Scientist: The target is a TetR/AcrR family transcriptional regulator from Actinomycetes.

Target sequence: MKSNVKPTSEEIDRALIDIAAFVFARHGFAQGTVQAIADAAGYSKAAVLKRFGSKERIQDAVVAHAEQASSTLARIGAAQPVGPRRDAVLVEALVEMLGERPGMGALVMGAFWLTREPEVLERLTGAQRTLMEAFDPEVWGDEERRVRVVAAIGAVTAAMMARRDENHPDRADVIVAAGLGALGHRPGS

Starting nanobody, numbered sequentially along the chain: QVQLVESGGGLVQPGGSLRLSCAASGITGPILLMGWYRQAPGKQRELVARSNTEGITKYADSVKGRFTISRDNDKSTVYLQMNSLKPEDTAVYYCNILHSLPGIFSFRNSWGQGTQVTVSS

Colleague: All structures and binding changes here are computed predictions, not laboratory measurements.

Scientist: What happens with arginine in place of the binder's Leu32 and glycine in place of Ile104?

Colleague: Predicted affinity decreases. Arg32 in CDR1 hydrogen-bonds to the target's Gln128 but brings positive charge near Arg129. Gly104 in CDR3 gains a backbone bond to Gln128, while Phe105 loses its own, and isoleucine's packing against target Met109 and Trp113 disappears. Repulsion or lost packing could be responsible.

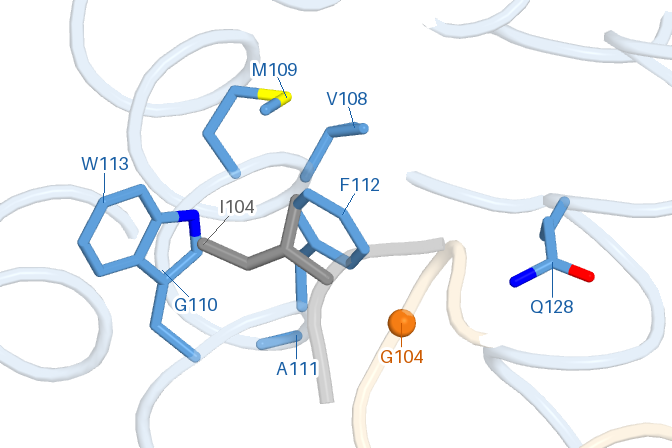
Glycine in place of Ile104 near target Met109, Trp113 and Gln128, with the old side chain gray, the new residue orange and the target blue. These views use one predicted model apiece and draw its polar contacts as dashes; the discussion ignores those that don't recur across predictions.

Scientist: And leucine in place of Pro30, with tryptophan in place of Leu32?

Colleague: That is a far poorer predicted binder. The original residues rest against the target's Thr125, Arg129 and Trp140. The variant has no reliable placement, so crowding by tryptophan is only a guess.

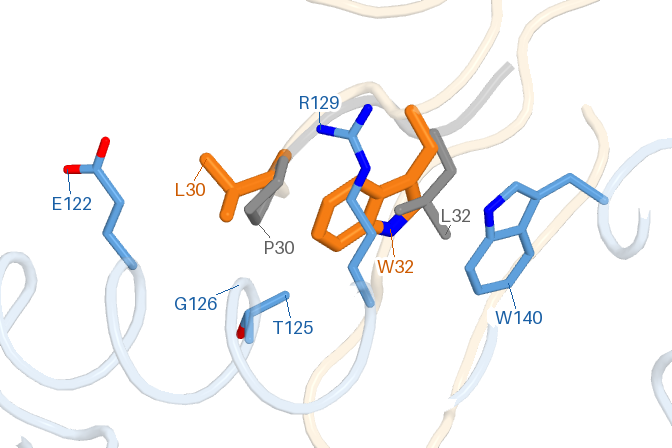
Leucine at 30 and tryptophan at 32, near target Thr125, Arg129 and Trp140.

Scientist: Methionine in place of Leu32 and glutamine in place of Ile104?

Colleague: Predicted affinity falls sharply, and no dependable complex emerges. Polar glutamine may be a poor substitute for isoleucine against the target's Met109 and Trp113, though methionine could also contribute.

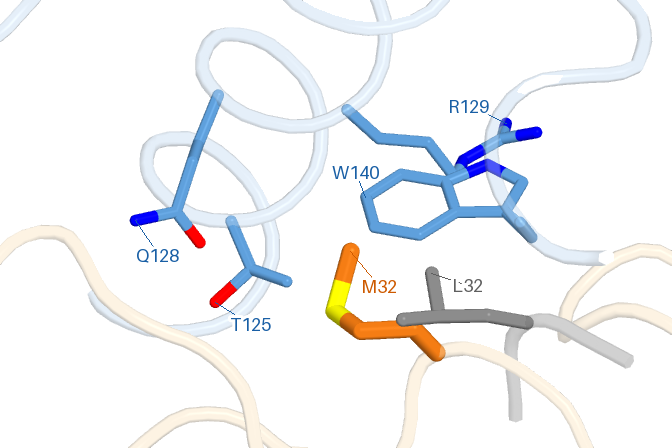
Methionine in place of Leu32, near target Arg129 and Trp140.

Scientist: What about proline in place of both Leu32 and Ile104?

Colleague: This is predicted to improve binding and becomes the parent sequence. Pro32 still meets the target's Arg129 and Trp140, while Pro104 keeps Trp113 but not Met109. Pro30 leaves Thr125. In CDR2, Asn52 gains a hydrogen bond to the target's Pro137 backbone and Ile56 reaches Glu138, although Glu54 nears the similarly charged Glu133. The prolines may stiffen the loops favorably.

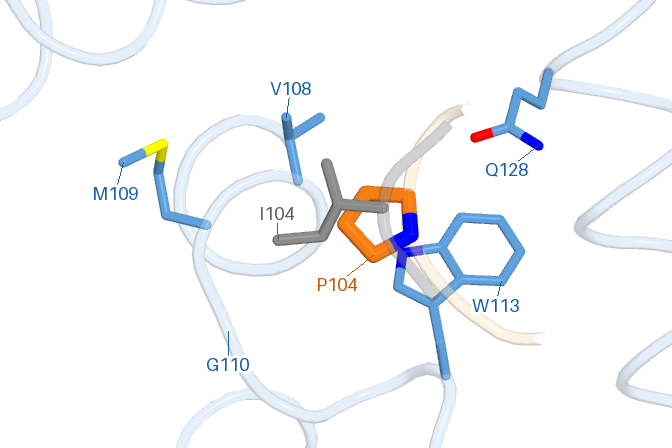
Proline in place of Ile104, near target Met109 and Trp113.

Scientist: Next, glutamate in place of Ile56 and tyrosine in place of Pro102?

Colleague: The variant is far inferior by the score, and its position is uncertain. Ile56 lies against the target's Glu138, which might repel glutamate. Tyrosine may also be too bulky where Pro102 meets target Leu121.

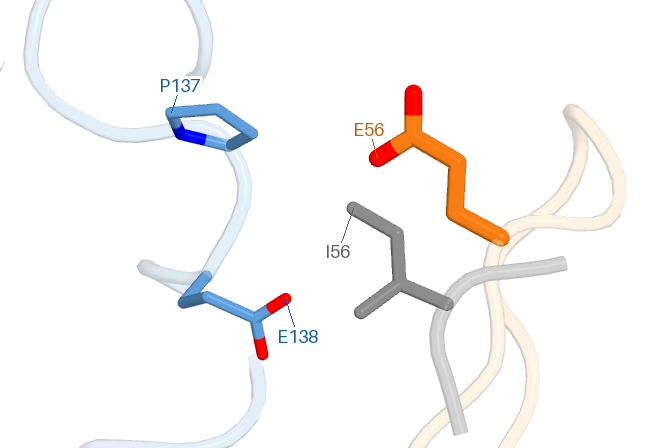
Glutamate in place of Ile56, near target Pro137 and Glu138.

Scientist: Arginine in place of Leu33 and threonine in place of Leu98?

Colleague: These are predicted to impair binding severely, leaving no trustworthy arrangement. Both leucines press on the target's Trp140, and Leu98 also on Arg146. Charged and polar replacements plausibly spoil that hydrophobic cluster.

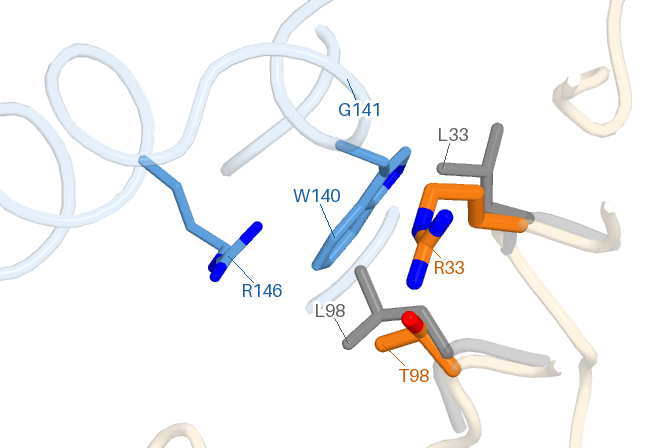
Arginine at 33 and threonine at 98, near target Trp140 and Arg146.

Scientist: How about leucine in place of Gly29 and aspartate in place of Pro30?

Colleague: Predicted affinity increases, and both are carried forward. Gly29 only grazes the target's Glu122, whereas leucine packs against it and Leu121. Pro30 hardly reaches target Arg129, whereas aspartate forms a salt bridge with it. Binder Glu54 also moves clear of Glu133, though Ile56 loses Glu138. Added packing and charge pairing may both help.

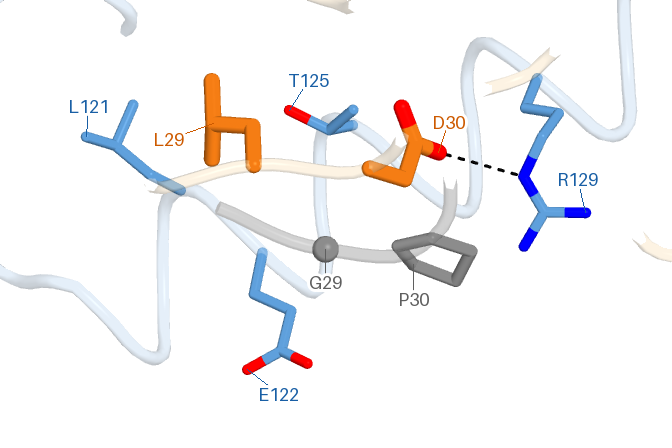
Leucine at 29 and aspartate at 30, near target Leu121, Glu122 and Arg129.

Scientist: Suppose leucine goes in place of both Pro32 and Pro104?

Colleague: Predicted binding is essentially unchanged, so the parent sequence stays. Leu32 keeps the target's Trp140 and adds Arg129, while Leu104 trades Trp113 for Val108 and Met109. Apparently the prolines are not essential in this background.

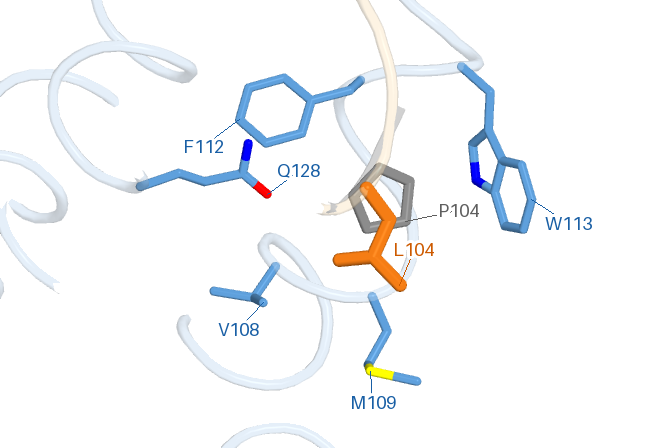
Leucine in place of Pro104, near target Val108, Met109 and Trp113.

Scientist: Isoleucine in place of Phe105 and alanine in place of Ser106?

Colleague: It is a much poorer predicted binder. Phe105 lies among the target's Val108, Gln128, Met132, Val150 and Ile153. Isoleucine keeps the backbone bond to Gln128 and most of that packing, but misses Val108. Alanine loses only serine's marginal touch on Gln128. The aromatic ring may fill this pocket better, although the contacts change little for so large a drop.

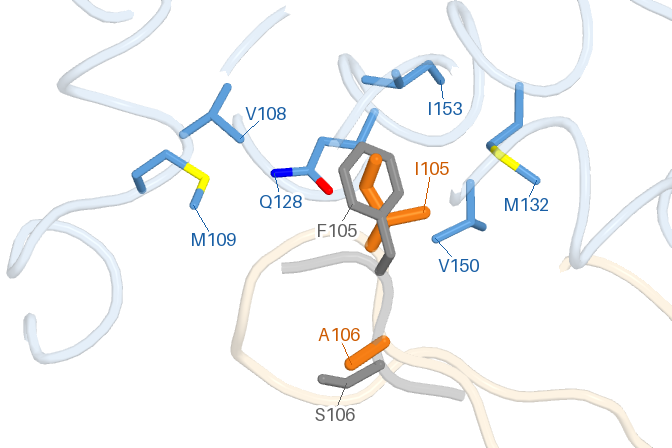
Isoleucine at 105 and alanine at 106, near target Val108, Gln128, Met132, Val150 and Ile153.

Scientist: And aspartate in place of Gly103, with lysine in place of Pro104?

Colleague: Predicted affinity drops steeply, with no convincing bound structure. Gly103 skims the target's Trp113 and Gln128, and Pro104 rests on Trp113. Two charges probably suit this largely nonpolar patch badly.

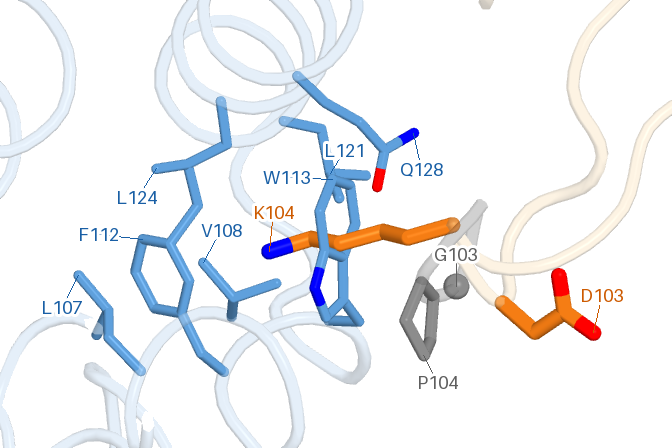
Aspartate at 103 and lysine at 104, laid onto the parent sequence's pose near target Val108, Trp113 and Gln128.

Scientist: Glutamate in place of Asp30 and leucine in place of Pro104?

Colleague: This pair is inferior by the score. Glu30 preserves the salt bridge to the target's Arg129 and adds packing there and on Thr125. Leu104 touches target Val108 and Met109 as well as Trp113. These added contacts leave the decline unexplained.

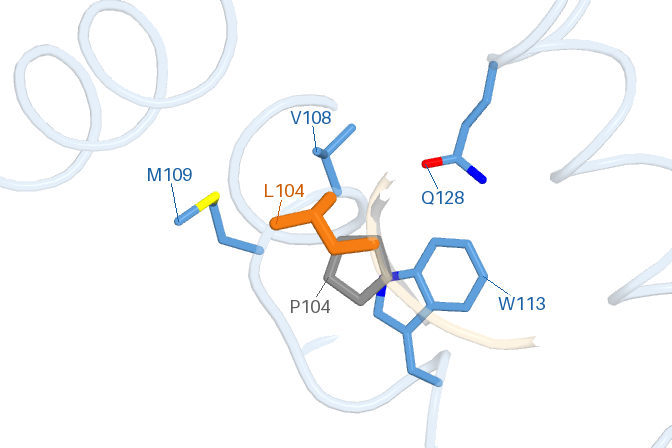
Leucine in place of Pro104, near target Val108, Met109 and Trp113.

Scientist: Methionine in place of Arg50 and valine in place of Ile56?

Colleague: The score is about level, and neither is kept. Met50 still lies against the target's Gly141 but lacks arginine's hydrogen bond to that backbone, which suggests the bond is dispensable. Val56 meets target Pro137 as isoleucine does.

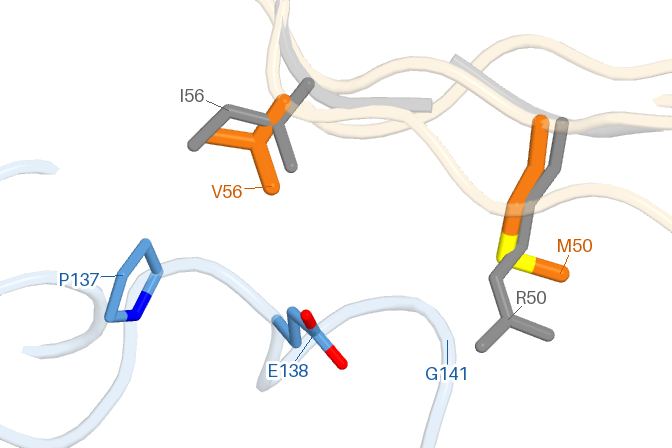
Methionine at 50 and valine at 56, near target Pro137 and Gly141.

Scientist: What of glycine in place of Leu29 and leucine in place of Pro104?

Colleague: They are predicted to impair binding. Glycine gives up the target's Leu121 and Glu122, merely brushing Thr125, and Leu104 contacts Val108 instead of Trp113. Binder Glu54 again approaches Glu133, and Leu98 loses Arg146. Losing Leu29's packing is a plausible cause, but it is not isolated.

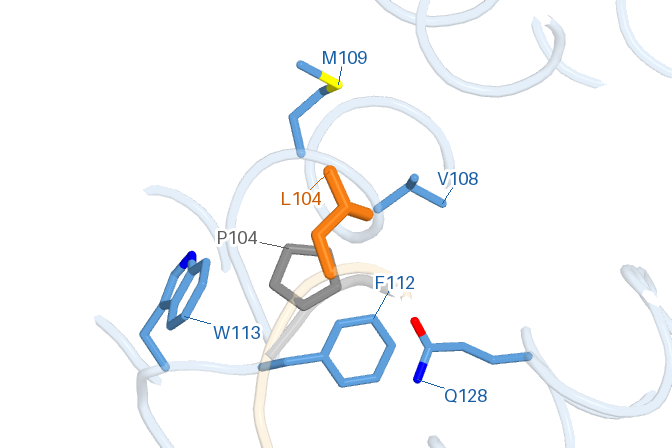
Leucine in place of Pro104, near target Val108 and Trp113.

Scientist: Methionine in place of Gly103 and lysine in place of Pro104?

Colleague: That makes a poorer predicted binder. Met103 scarcely reaches the target's Phe112. Lys104 leaves Trp113 to pack on Met109 and hydrogen-bond to its backbone, while binder Asn52 loses its bond to Pro137. Both Lys104 variants fare badly, hinting that charge is unwelcome here, though both also replace Gly103.

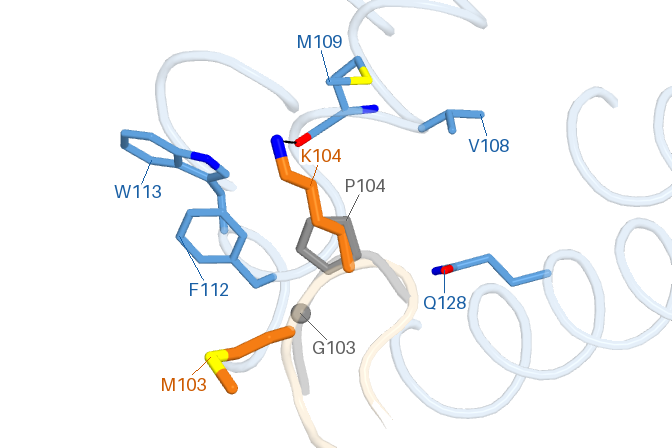
Methionine at 103 and lysine at 104, near target Met109, Phe112 and Trp113.

Scientist: Glutamine in place of Glu54 and glutamate in place of Thr57?

Colleague: This variant is superior by the score and becomes the parent sequence. Glu54 makes only glancing contact with the target's Arg129, whereas Gln54 hydrogen-bonds to Glu133 and packs against it and Pro137. Binder Thr53 also bonds to Glu133, Ile56 reaches Glu138, and Leu29 adds Thr125. A neutral amide probably lets CDR2 settle against this acidic patch. Position 57 has no lasting contact either way, but an indirect effect remains possible.

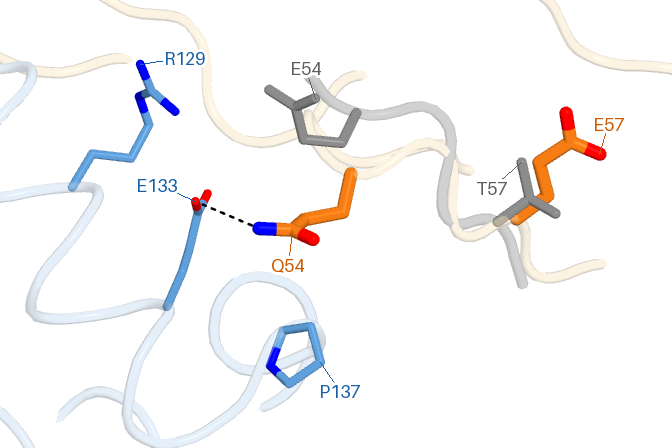
Glutamine at 54 and glutamate at 57, near target Arg129, Glu133 and Pro137.

Scientist: Aspartate in place of Phe105 and tyrosine in place of Phe107?

Colleague: Predicted affinity decreases. Of phenylalanine's target contacts, Asp105 retains only Val150, and the backbone bond to Gln128 goes too. Tyr107 stays on the target's Trp140 and adds a hydrogen bond to Gln128, which seemingly cannot offset a poorly filled hydrophobic pocket.

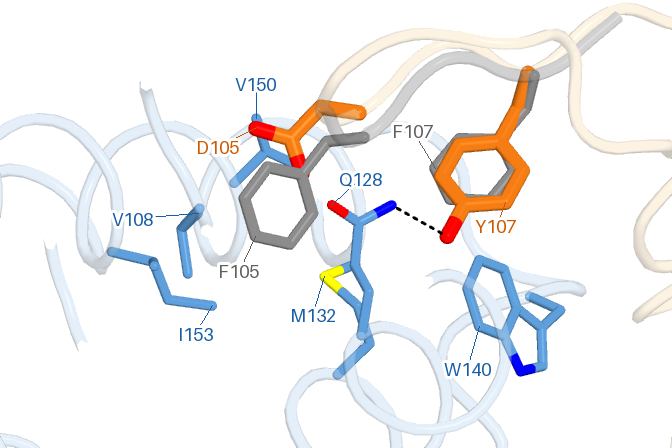
Aspartate at 105 and tyrosine at 107, near target Gln128, Trp140 and Val150.

Scientist: Tyrosine in place of Asp30 and isoleucine in place of Phe105?

Colleague: Together they are predicted to impair binding greatly. Tyr30 packs on the target's Thr125, Arg129 and Trp140 and bonds to Glu133, but forfeits the salt bridge. Ile105 loses Val108 and the backbone bond to Gln128. Binder Leu29 and Thr53 shed contacts too. Both Ile105 variants fall far, consistent with a preference for phenylalanine.

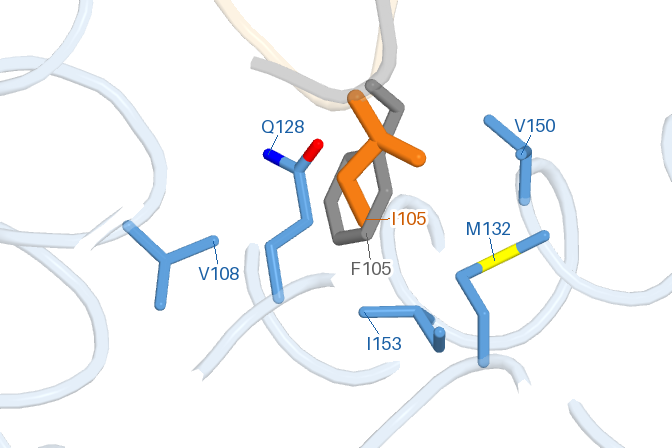
Isoleucine in place of Phe105, near target Val108, Gln128, Met132, Val150 and Ile153.

Scientist: Proline in place of Arg50 and tyrosine in place of Leu98?

Colleague: The result is far inferior by the score. Pro50 loses the target's Gly141. Tyr98 retains Trp140 and Arg146 and hydrogen-bonds to the latter. Binder Lys58 gains a salt bridge to Glu138, but Leu29 and Gln54 lose packing. Since methionine is tolerated at 50, proline may distort the strand, or tyrosine's bulk may shift the interface.

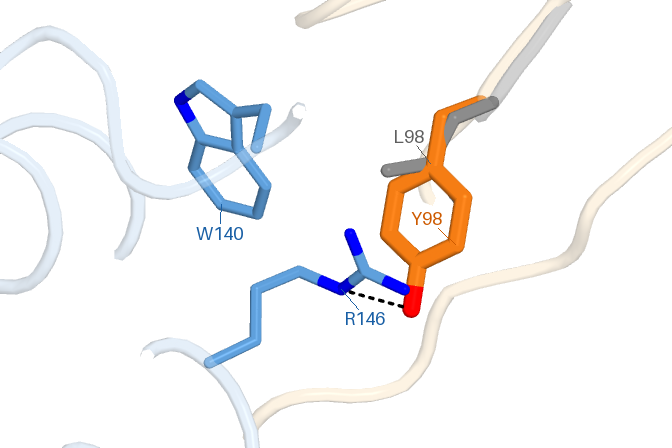
Tyrosine in place of Leu98, near target Trp140 and Arg146.

Scientist: Which design comes out best overall?

Colleague: The one carrying Leu29, Asp30, Pro32, Gln54, Glu57 and Pro104. It is a far better predicted binder than the start, with a moderately confident interface.

Final sequence: QVQLVESGGGLVQPGGSLRLSCAASGITLDIPLMGWYRQAPGKQRELVARSNTQGIEKYADSVKGRFTISRDNDKSTVYLQMNSLKPEDTAVYYCNILHSLPGPFSFRNSWGQGTQVTVSS

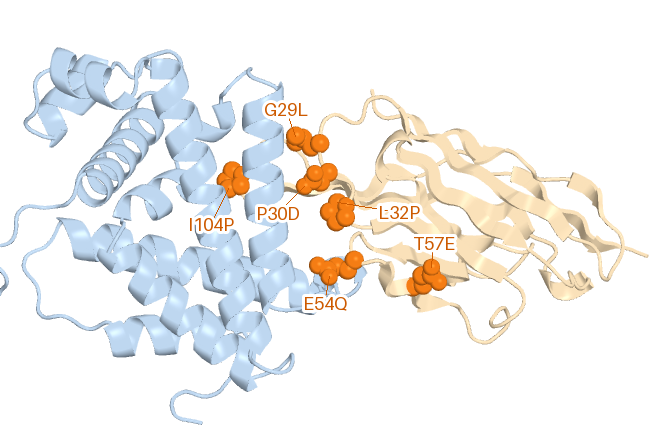
The final complex, with the target pale blue, the binder pale orange and the side chains that differ from the start as orange spheres.

Scientist: So what does this target want from a binder?

Colleague: The predictions favor two hydrophobic anchors: the binder's Phe105 in the pocket of Val108, Met132, Val150 and Ile153, and its Pro32, Leu33, Leu98 and Phe107 around Trp140. Beside these, they favor proline at 104 against the target's Trp113, leucine at 29 against Leu121 and Glu122, aspartate at 30 opposite Arg129, and neutral hydrogen-bonding residues at 52 to 54 facing Glu133 and Pro137.

They disfavor replacing Phe105, putting charges in the hydrophobic patches, and facing the target's Arg129 or Glu138 with like charges. Because substitutions come in pairs, each preference is an inference, and extra contacts alone do not ensure better predicted binding.